Designing a nanobody against a Nocardia immunity protein

The target is an Immunity protein 35 domain-containing protein from Nocardia: MWSEAADLELLMDRLAAAGVAMLLRVDVERFDAGRPHWTVLLSGPALYPDNTIRVDAHGLGTGITRGLQRLREHDGDWEWLDDWV

The starting nanobody, numbered sequentially like the target: QVQLVESGGGLVQAGGSLRLSCAASRRSLSKYNVAWFRQAPGKEREFVAKISAHSGVTTYGDSVKGRFTISRDKGKNTVYLQMDSLKPEDTAVYYCAATRPLELLSPTDDYAYWGQGTQVTVSS

Every structure and binding outcome here is computed rather than measured.

Trial 1. In the starting binder, His54 (CDR2) contacts target Asp7, Asp83 and Trp84, Arg100 (CDR3) hydrogen-bonds to the target backbone at Asp82 and Val85, and Leu105 (CDR3) rests on target Glu4 and Gly61. Does His54→Ile + Arg100→Asn + Leu105→Tyr make binding tighter, looser or the same? Prediction: Much looser, so the start remains the baseline. No reliable binding arrangement emerges. Lost hydrogen bonds or tyrosine's bulk could be responsible.

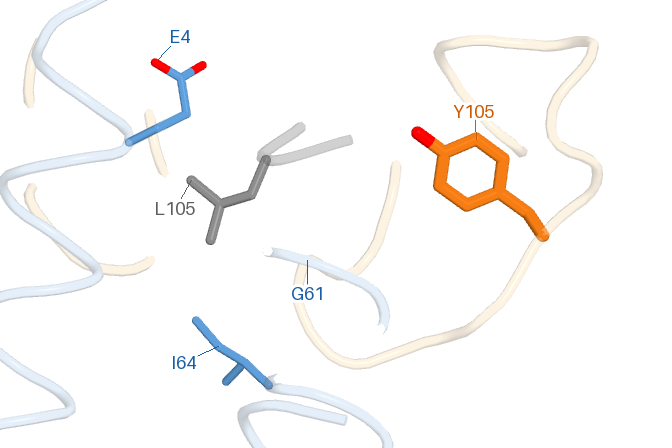
Leu105→Tyr overlaid on the earlier pose near target Glu4, Gly61 and Ile64, with the old side chain gray, the new one orange and target residues blue. Dashes in these pictures mark polar contacts in a single prediction; the text goes by what most predictions agree on, which may be fewer bonds.

Trial 2. Ser52 (CDR2) touches target Ser3 and hydrogen-bonds to Asp7, while Pro101 (CDR3) lies against target Trp84. With Ser52→Gly + Pro101→Trp, would the complex be more or less stable? Prediction: More stable, and both mutations enter the baseline. Gly52 makes little contact, but Trp101 reaches target Asp7, Leu8, Leu11 and Trp84, hydrogen-bonding to the last one's backbone. Binder Arg100 loses its backbone bonds, while Lys31 gains one to target Val85. Filling a hydrophobic patch plausibly helps, though neither mutation is tested alone.

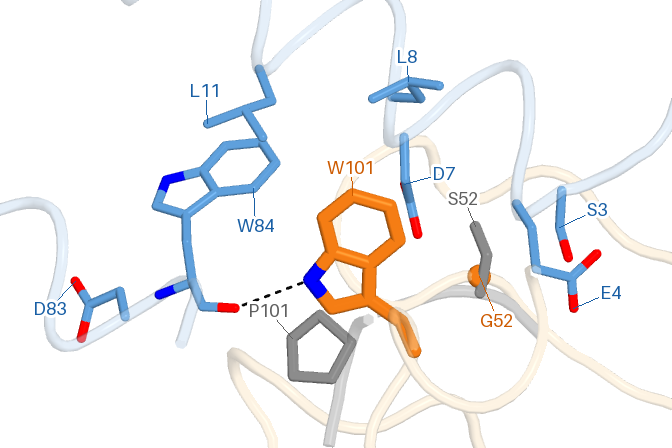
Pro101→Trp and Ser52→Gly with target Ser3, Asp7, Leu8, Leu11 and Trp84.

Trial 3. Asn33 (CDR1) hydrogen-bonds to target Ser3 and Glu4. In CDR2, Gly52 grazes target Ser3 and Asp7, and Val57 touches target Ser3 and Ala6. Does Asn33→Arg + Gly52→Tyr + Val57→Trp improve, impair or maintain binding? Prediction: Likely impairs, and the baseline stays. Arg33 forms a salt bridge and Tyr52 a hydrogen bond with target Glu4, while Trp57 bonds to target Ser3. However, binder Lys31, Leu102 and Leu104 each lose a contact, suggesting that the added bulk disturbs the fit elsewhere.

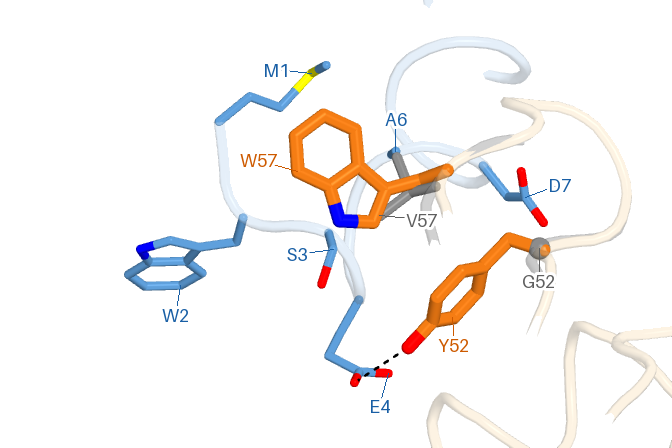
Val57→Trp and Gly52→Tyr with target Ser3, Glu4, Ala6 and Asp7.

Trial 4. Asn33 bonds to target Ser3 and Glu4, and Leu105 sits against target Leu60 and Gly61. What is the verdict on Asn33→Tyr + Leu105→Val: tighter, looser or the same? Prediction: Looser, and neither is kept. The model cannot place the binder with confidence. Tyrosine may crowd the target's first helix, or valine may fall short of the surface that leucine covers.

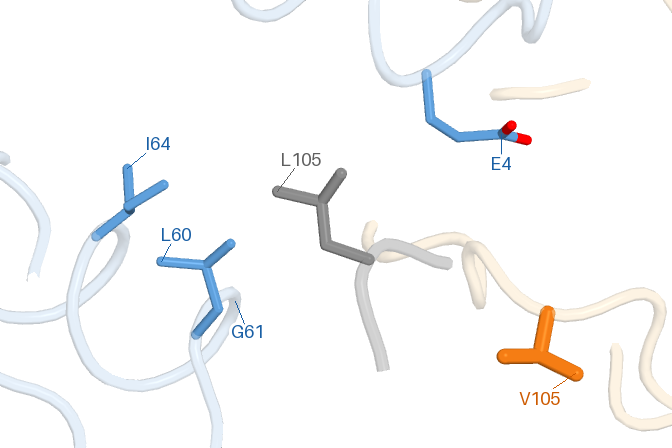
Leu105→Val overlaid on the earlier pose near target Glu4, Leu60, Gly61 and Ile64.

Trial 5. Lys50 (CDR2) forms a salt bridge with target Glu4. If Lys50→Met goes into the binder, is the complex more or less stable? Prediction: Less stable, so lysine stays. Met50 finds no lasting contact, and the binder docks differently. Methionine is similar in size but uncharged, so the salt bridge probably helps set the orientation.

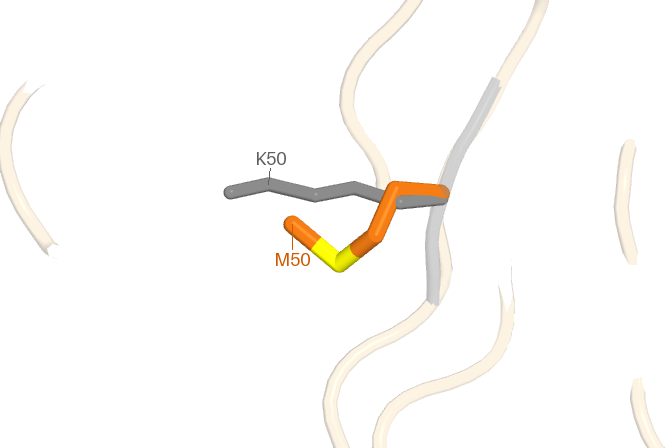
Lys50→Met, with the old binder overlaid on the new pose and no target residue near enough to draw.

Trial 6. Ser106 (CDR3) only brushes target Gly61. Is Ser106→Asp expected to improve, impair or maintain binding? Prediction: Likely improves greatly, and it joins the baseline. Asp106 nestles against target Gly59 and Gly61 and hydrogen-bonds to the backbone of Leu60, Gly61 and Thr62, as well as to the Thr62 side chain. These residues begin a helix, where exposed backbone NH groups suit a negative charge, so the aspartate probably acts as a helix cap.

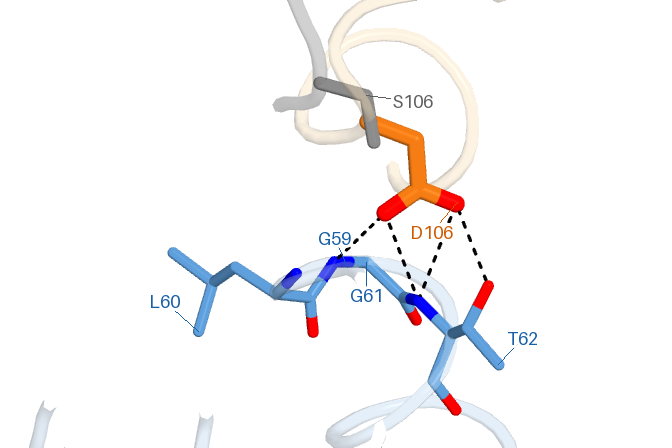
Ser106→Asp with target Gly59, Leu60, Gly61 and Thr62.

Trial 7. Leu104 (CDR3) leans on target Glu4, and Asp106 bonds to target Leu60, Gly61 and Thr62. Is binding tighter, looser or the same with Leu104→Ile + Asp106→Ser? Prediction: Much looser, and the baseline holds. Ile104 keeps the contact with target Glu4, but Ser106 loses the hydrogen bonds, and several CDR1 contacts also disappear. Since this reverses trial 6, losing the cap is the likelier cause.

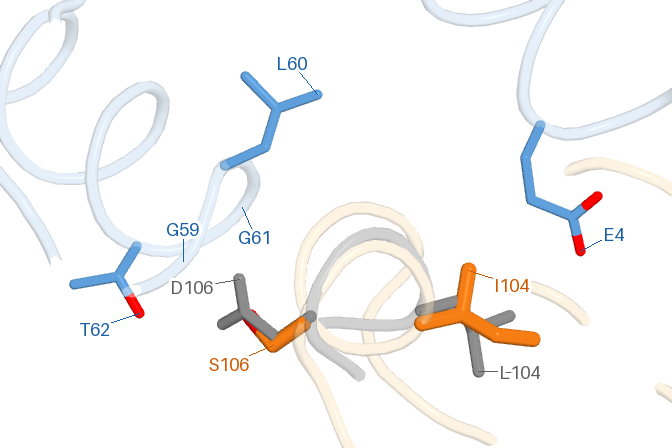
Asp106→Ser and Leu104→Ile with target Glu4, Gly59, Leu60, Gly61 and Thr62.

Trial 8. Ser28 (CDR1) has no regular contact, Trp101 covers target Asp7, Leu8, Leu11 and Trp84, and Asp106 holds target Leu60 to Thr62. Would Ser28→Thr + Trp101→Phe + Asp106→Ser leave the complex more or less stable? Prediction: Far less stable, so none is adopted. The docking becomes uncertain. Removing Asp106 could suffice, although phenylalanine is also smaller than tryptophan and lacks its hydrogen-bonding ring NH.

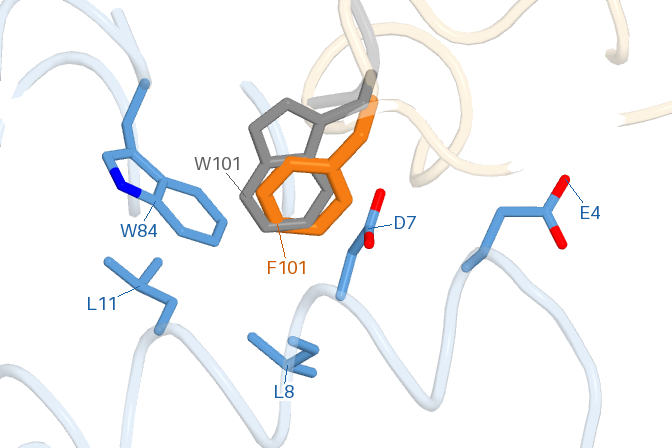
Trp101→Phe with target Glu4, Asp7, Leu8, Leu11 and Trp84.

Trial 9. Asn33 hydrogen-bonds to target Ser3 and Glu4. Does Asn33→Thr alone improve, impair or maintain binding? Prediction: Likely impairs severely, and the baseline is unchanged. No dependable pose appears. The shorter, branched threonine may miss those bonds, which could matter with the surrounding loops as they currently stand.

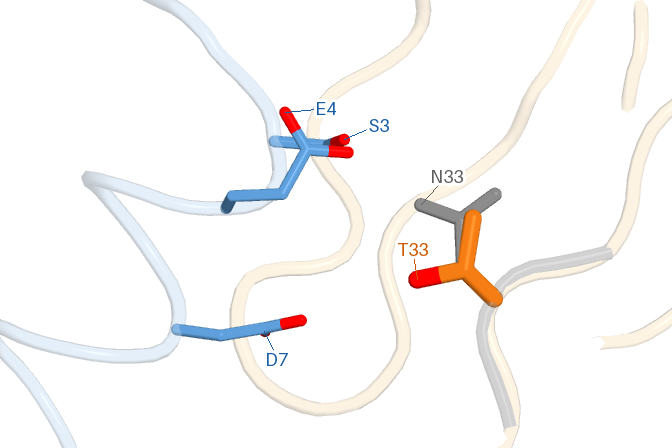
Asn33→Thr overlaid on the earlier pose near target Ser3, Glu4 and Asp7.

Trial 10. Lys31 (CDR1) lies along target Trp84 and Val85, bonding to the latter's backbone, and Lys50 pairs with target Glu4. Does Lys31→Arg + Lys50→Arg give tighter, looser or the same binding? Prediction: Much looser, so both lysines remain. The binder has no convincing placement. Both charges are preserved, suggesting that arginine's broader tip fits poorly at one site or both.

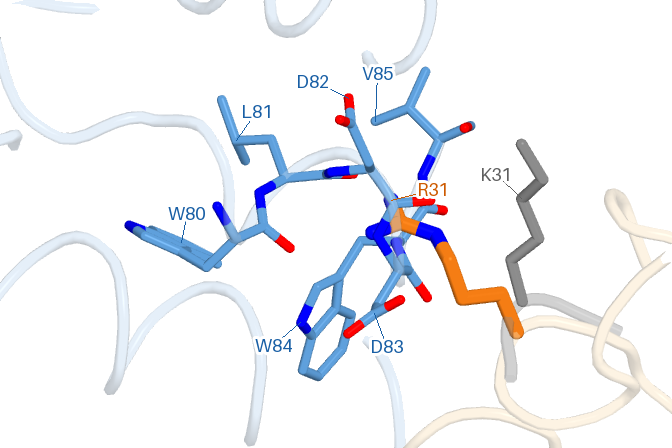
Lys31→Arg overlaid on the earlier pose near target Asp82, Asp83, Trp84 and Val85.

Trial 11. Lys31 contacts target Trp84 and Val85, Asn33 bonds to target Ser3 and Glu4, and Leu105 touches target Glu4, Leu60 and Gly61. Is the complex more or less stable with Lys31→Arg + Asn33→Arg + Leu105→Val? Prediction: Far less stable, and the baseline stands. The pose is unresolved. Each mutation has appeared in an earlier unfavorable combination, but never alone, so the cause cannot be assigned.

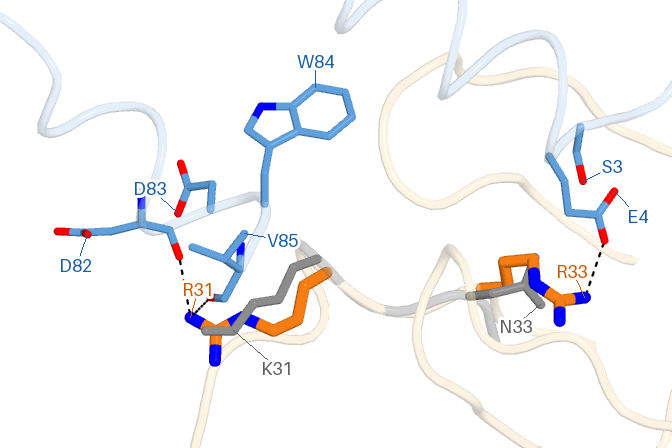
Lys31→Arg and Asn33→Arg with target Ser3, Glu4, Asp83, Trp84 and Val85.

Trial 12. In CDR2, Ala53 and Ser55 both bond to target Asp7 through their backbones, while Ser55 adds a side-chain bond and touches target Ala6. Would Ala53→Leu + Ser55→Thr improve, impair or maintain binding? Prediction: Likely impairs strongly, so neither carries forward. No trustworthy complex forms in the model. Larger side chains may push this loop's backbone away from target Asp7.

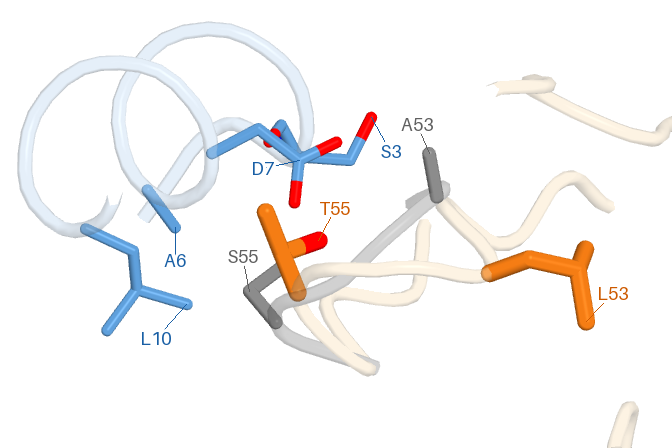
Ser55→Thr and Ala53→Leu overlaid on the earlier pose near target Ser3, Ala6, Asp7 and Leu10.

Trial 13. Ser55 sits against target Ala6 and bonds to Asp7. What about Ser55→Leu alone: tighter, looser or the same? Prediction: Much looser, leaving the baseline in place. The binder's position is again uncertain. Leucine probably needs more room than exists between this loop and the target helix.

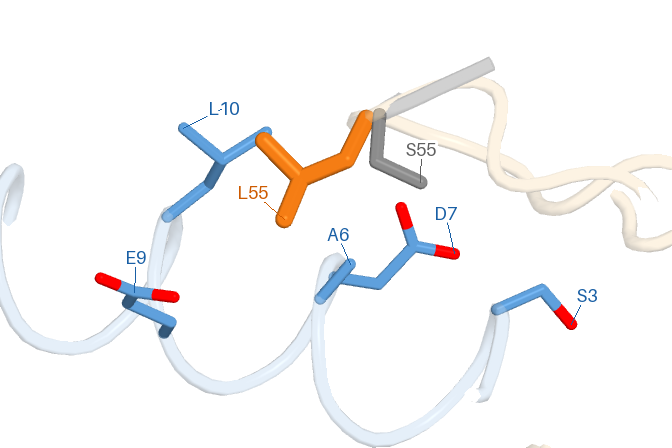
Ser55→Leu overlaid on the earlier pose near target Ala6, Asp7 and Leu10.

Trial 14. Gly52 skims target Ser3 and Asp7, Trp101 fills the patch around target Leu8, Leu11 and Trp84, and Asp106 bonds to target Leu60 through Thr62. Would Gly52→Ser + Trp101→Phe + Asp106→Gly make the complex more or less stable? Prediction: Far less stable, and all are discarded. No firm pose results. Glycine has no side chain to cap the helix, a plausible cause, though the other mutations may contribute.

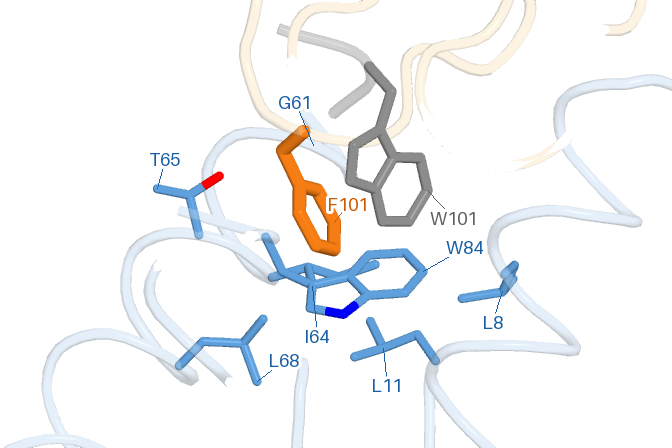
Trp101→Phe with target Leu8, Leu11, Ile64 and Trp84.

Trial 15. Ser30 (CDR1) touches and hydrogen-bonds to target Asp83, while Ala53 and Ser55 grip target Asp7. Does Ser30→Tyr + Ala53→Gly + Ser55→Asn improve, impair or maintain binding? Prediction: Likely impairs sharply, so the baseline continues. The binder shifts to another pose, where Tyr30 and Gly53 have no stable contact and Asn55 merely grazes target Met1. Disturbing the hold on both target aspartates may explain the move.

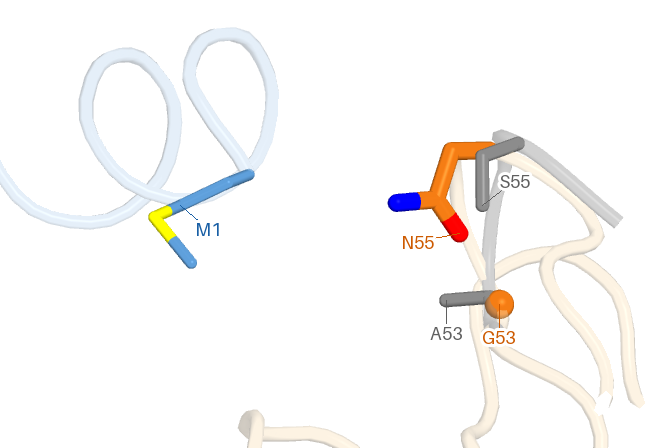
Ser55→Asn and Ala53→Gly near target Met1, with the old binder overlaid on the new pose.

Trial 16. Asn33 bonds to target Ser3 and Glu4, Ser55 contacts target Ala6 and Asp7, and Thr99 (CDR3) has no consistent contact. Is binding tighter, looser or the same with Asn33→Thr + Ser55→Gly + Thr99→Ile? Prediction: Tighter, and all three enter the baseline. Thr33 scarcely reaches target Glu4, Gly55 keeps the backbone bond to target Asp7, and Ile99 makes no steady contact. Binder Leu102 gains contact with target Val85, while Val57 loses target Ala6. These contacts do not explain the gain. Since Asn33→Thr alone fares badly, its partners apparently compensate, perhaps by reshaping the loops.

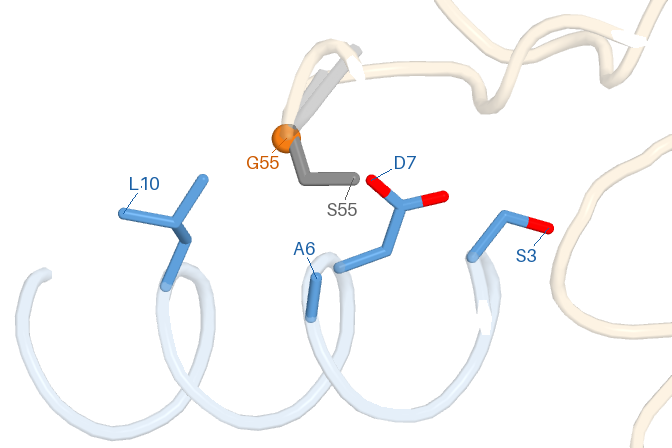
Ser55→Gly with target Ser3, Ala6, Asp7 and Leu10.

Trial 17. In CDR3, Leu102 rests on target Ile64, Thr65 and Val85, Leu105 on target Glu4, Leu60 and Gly61, and Asp106 bonds to target Leu60 through Thr62. With Leu102→Val + Leu105→Val + Asp106→Pro, is the complex more or less stable? Prediction: Far less stable, and the baseline is retained. The model finds no credible docking. Proline cannot supply aspartate's hydrogen bonds, and the shorter valines may leave gaps.

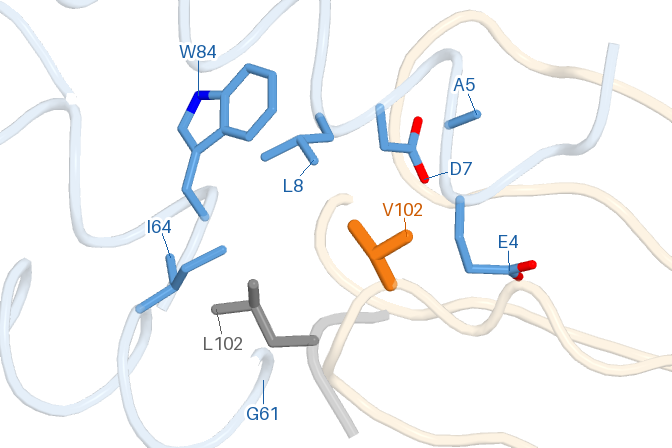
Leu102→Val overlaid on the earlier pose near target Leu8, Gly61, Ile64 and Trp84.

The best design overall comes from trial 16 and carries Asn33→Thr + Ser52→Gly + Ser55→Gly + Thr99→Ile + Pro101→Trp + Ser106→Asp. It has a confidently modelled interface and is predicted to bind far better than the start.

Its sequence is: QVQLVESGGGLVQAGGSLRLSCAASRRSLSKYTVAWFRQAPGKEREFVAKIGAHGGVTTYGDSVKGRFTISRDKGKNTVYLQMDSLKPEDTAVYYCAAIRWLELLDPTDDYAYWGQGTQVTVSS

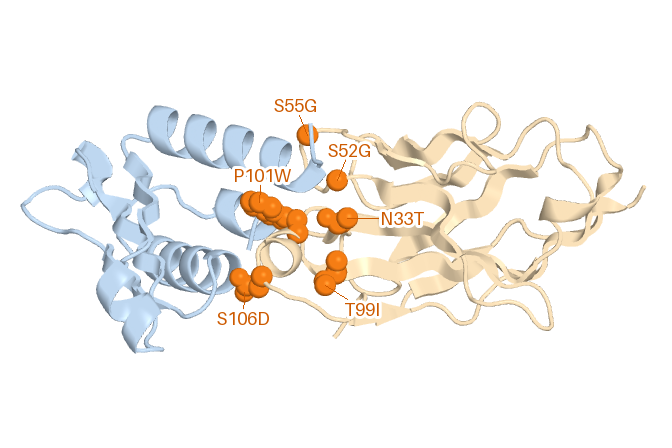
The final complex, with the target pale blue, the binder pale orange and side chains that differ from the start as orange spheres.

What does this target want from a binder? The predictions most clearly favor aspartate at binder position 106, capping the target helix at Leu60 to Thr62. They also favor tryptophan at 101 against target Leu8, Leu11 and Trp84, with leucines at 102, 104 and 105 covering the nearby surface. Binder Lys50 supplies a positive partner for target Glu4, while binder Ser30, Lys31 and His54 hold target Asp83 to Val85. Small residues at binder positions 52, 53 and 55 appear to let the CDR2 backbone bond to target Asp7.

The predictions disfavor removing the charge at 106 or 50 and placing a bulky residue at 55. Combinations that shorten the CDR3 leucines or turn the lysines into arginines also fare poorly, though individual effects are unresolved. Position 33 depends on context: threonine is disfavored alone but accepted alongside binder Gly55 and Ile99.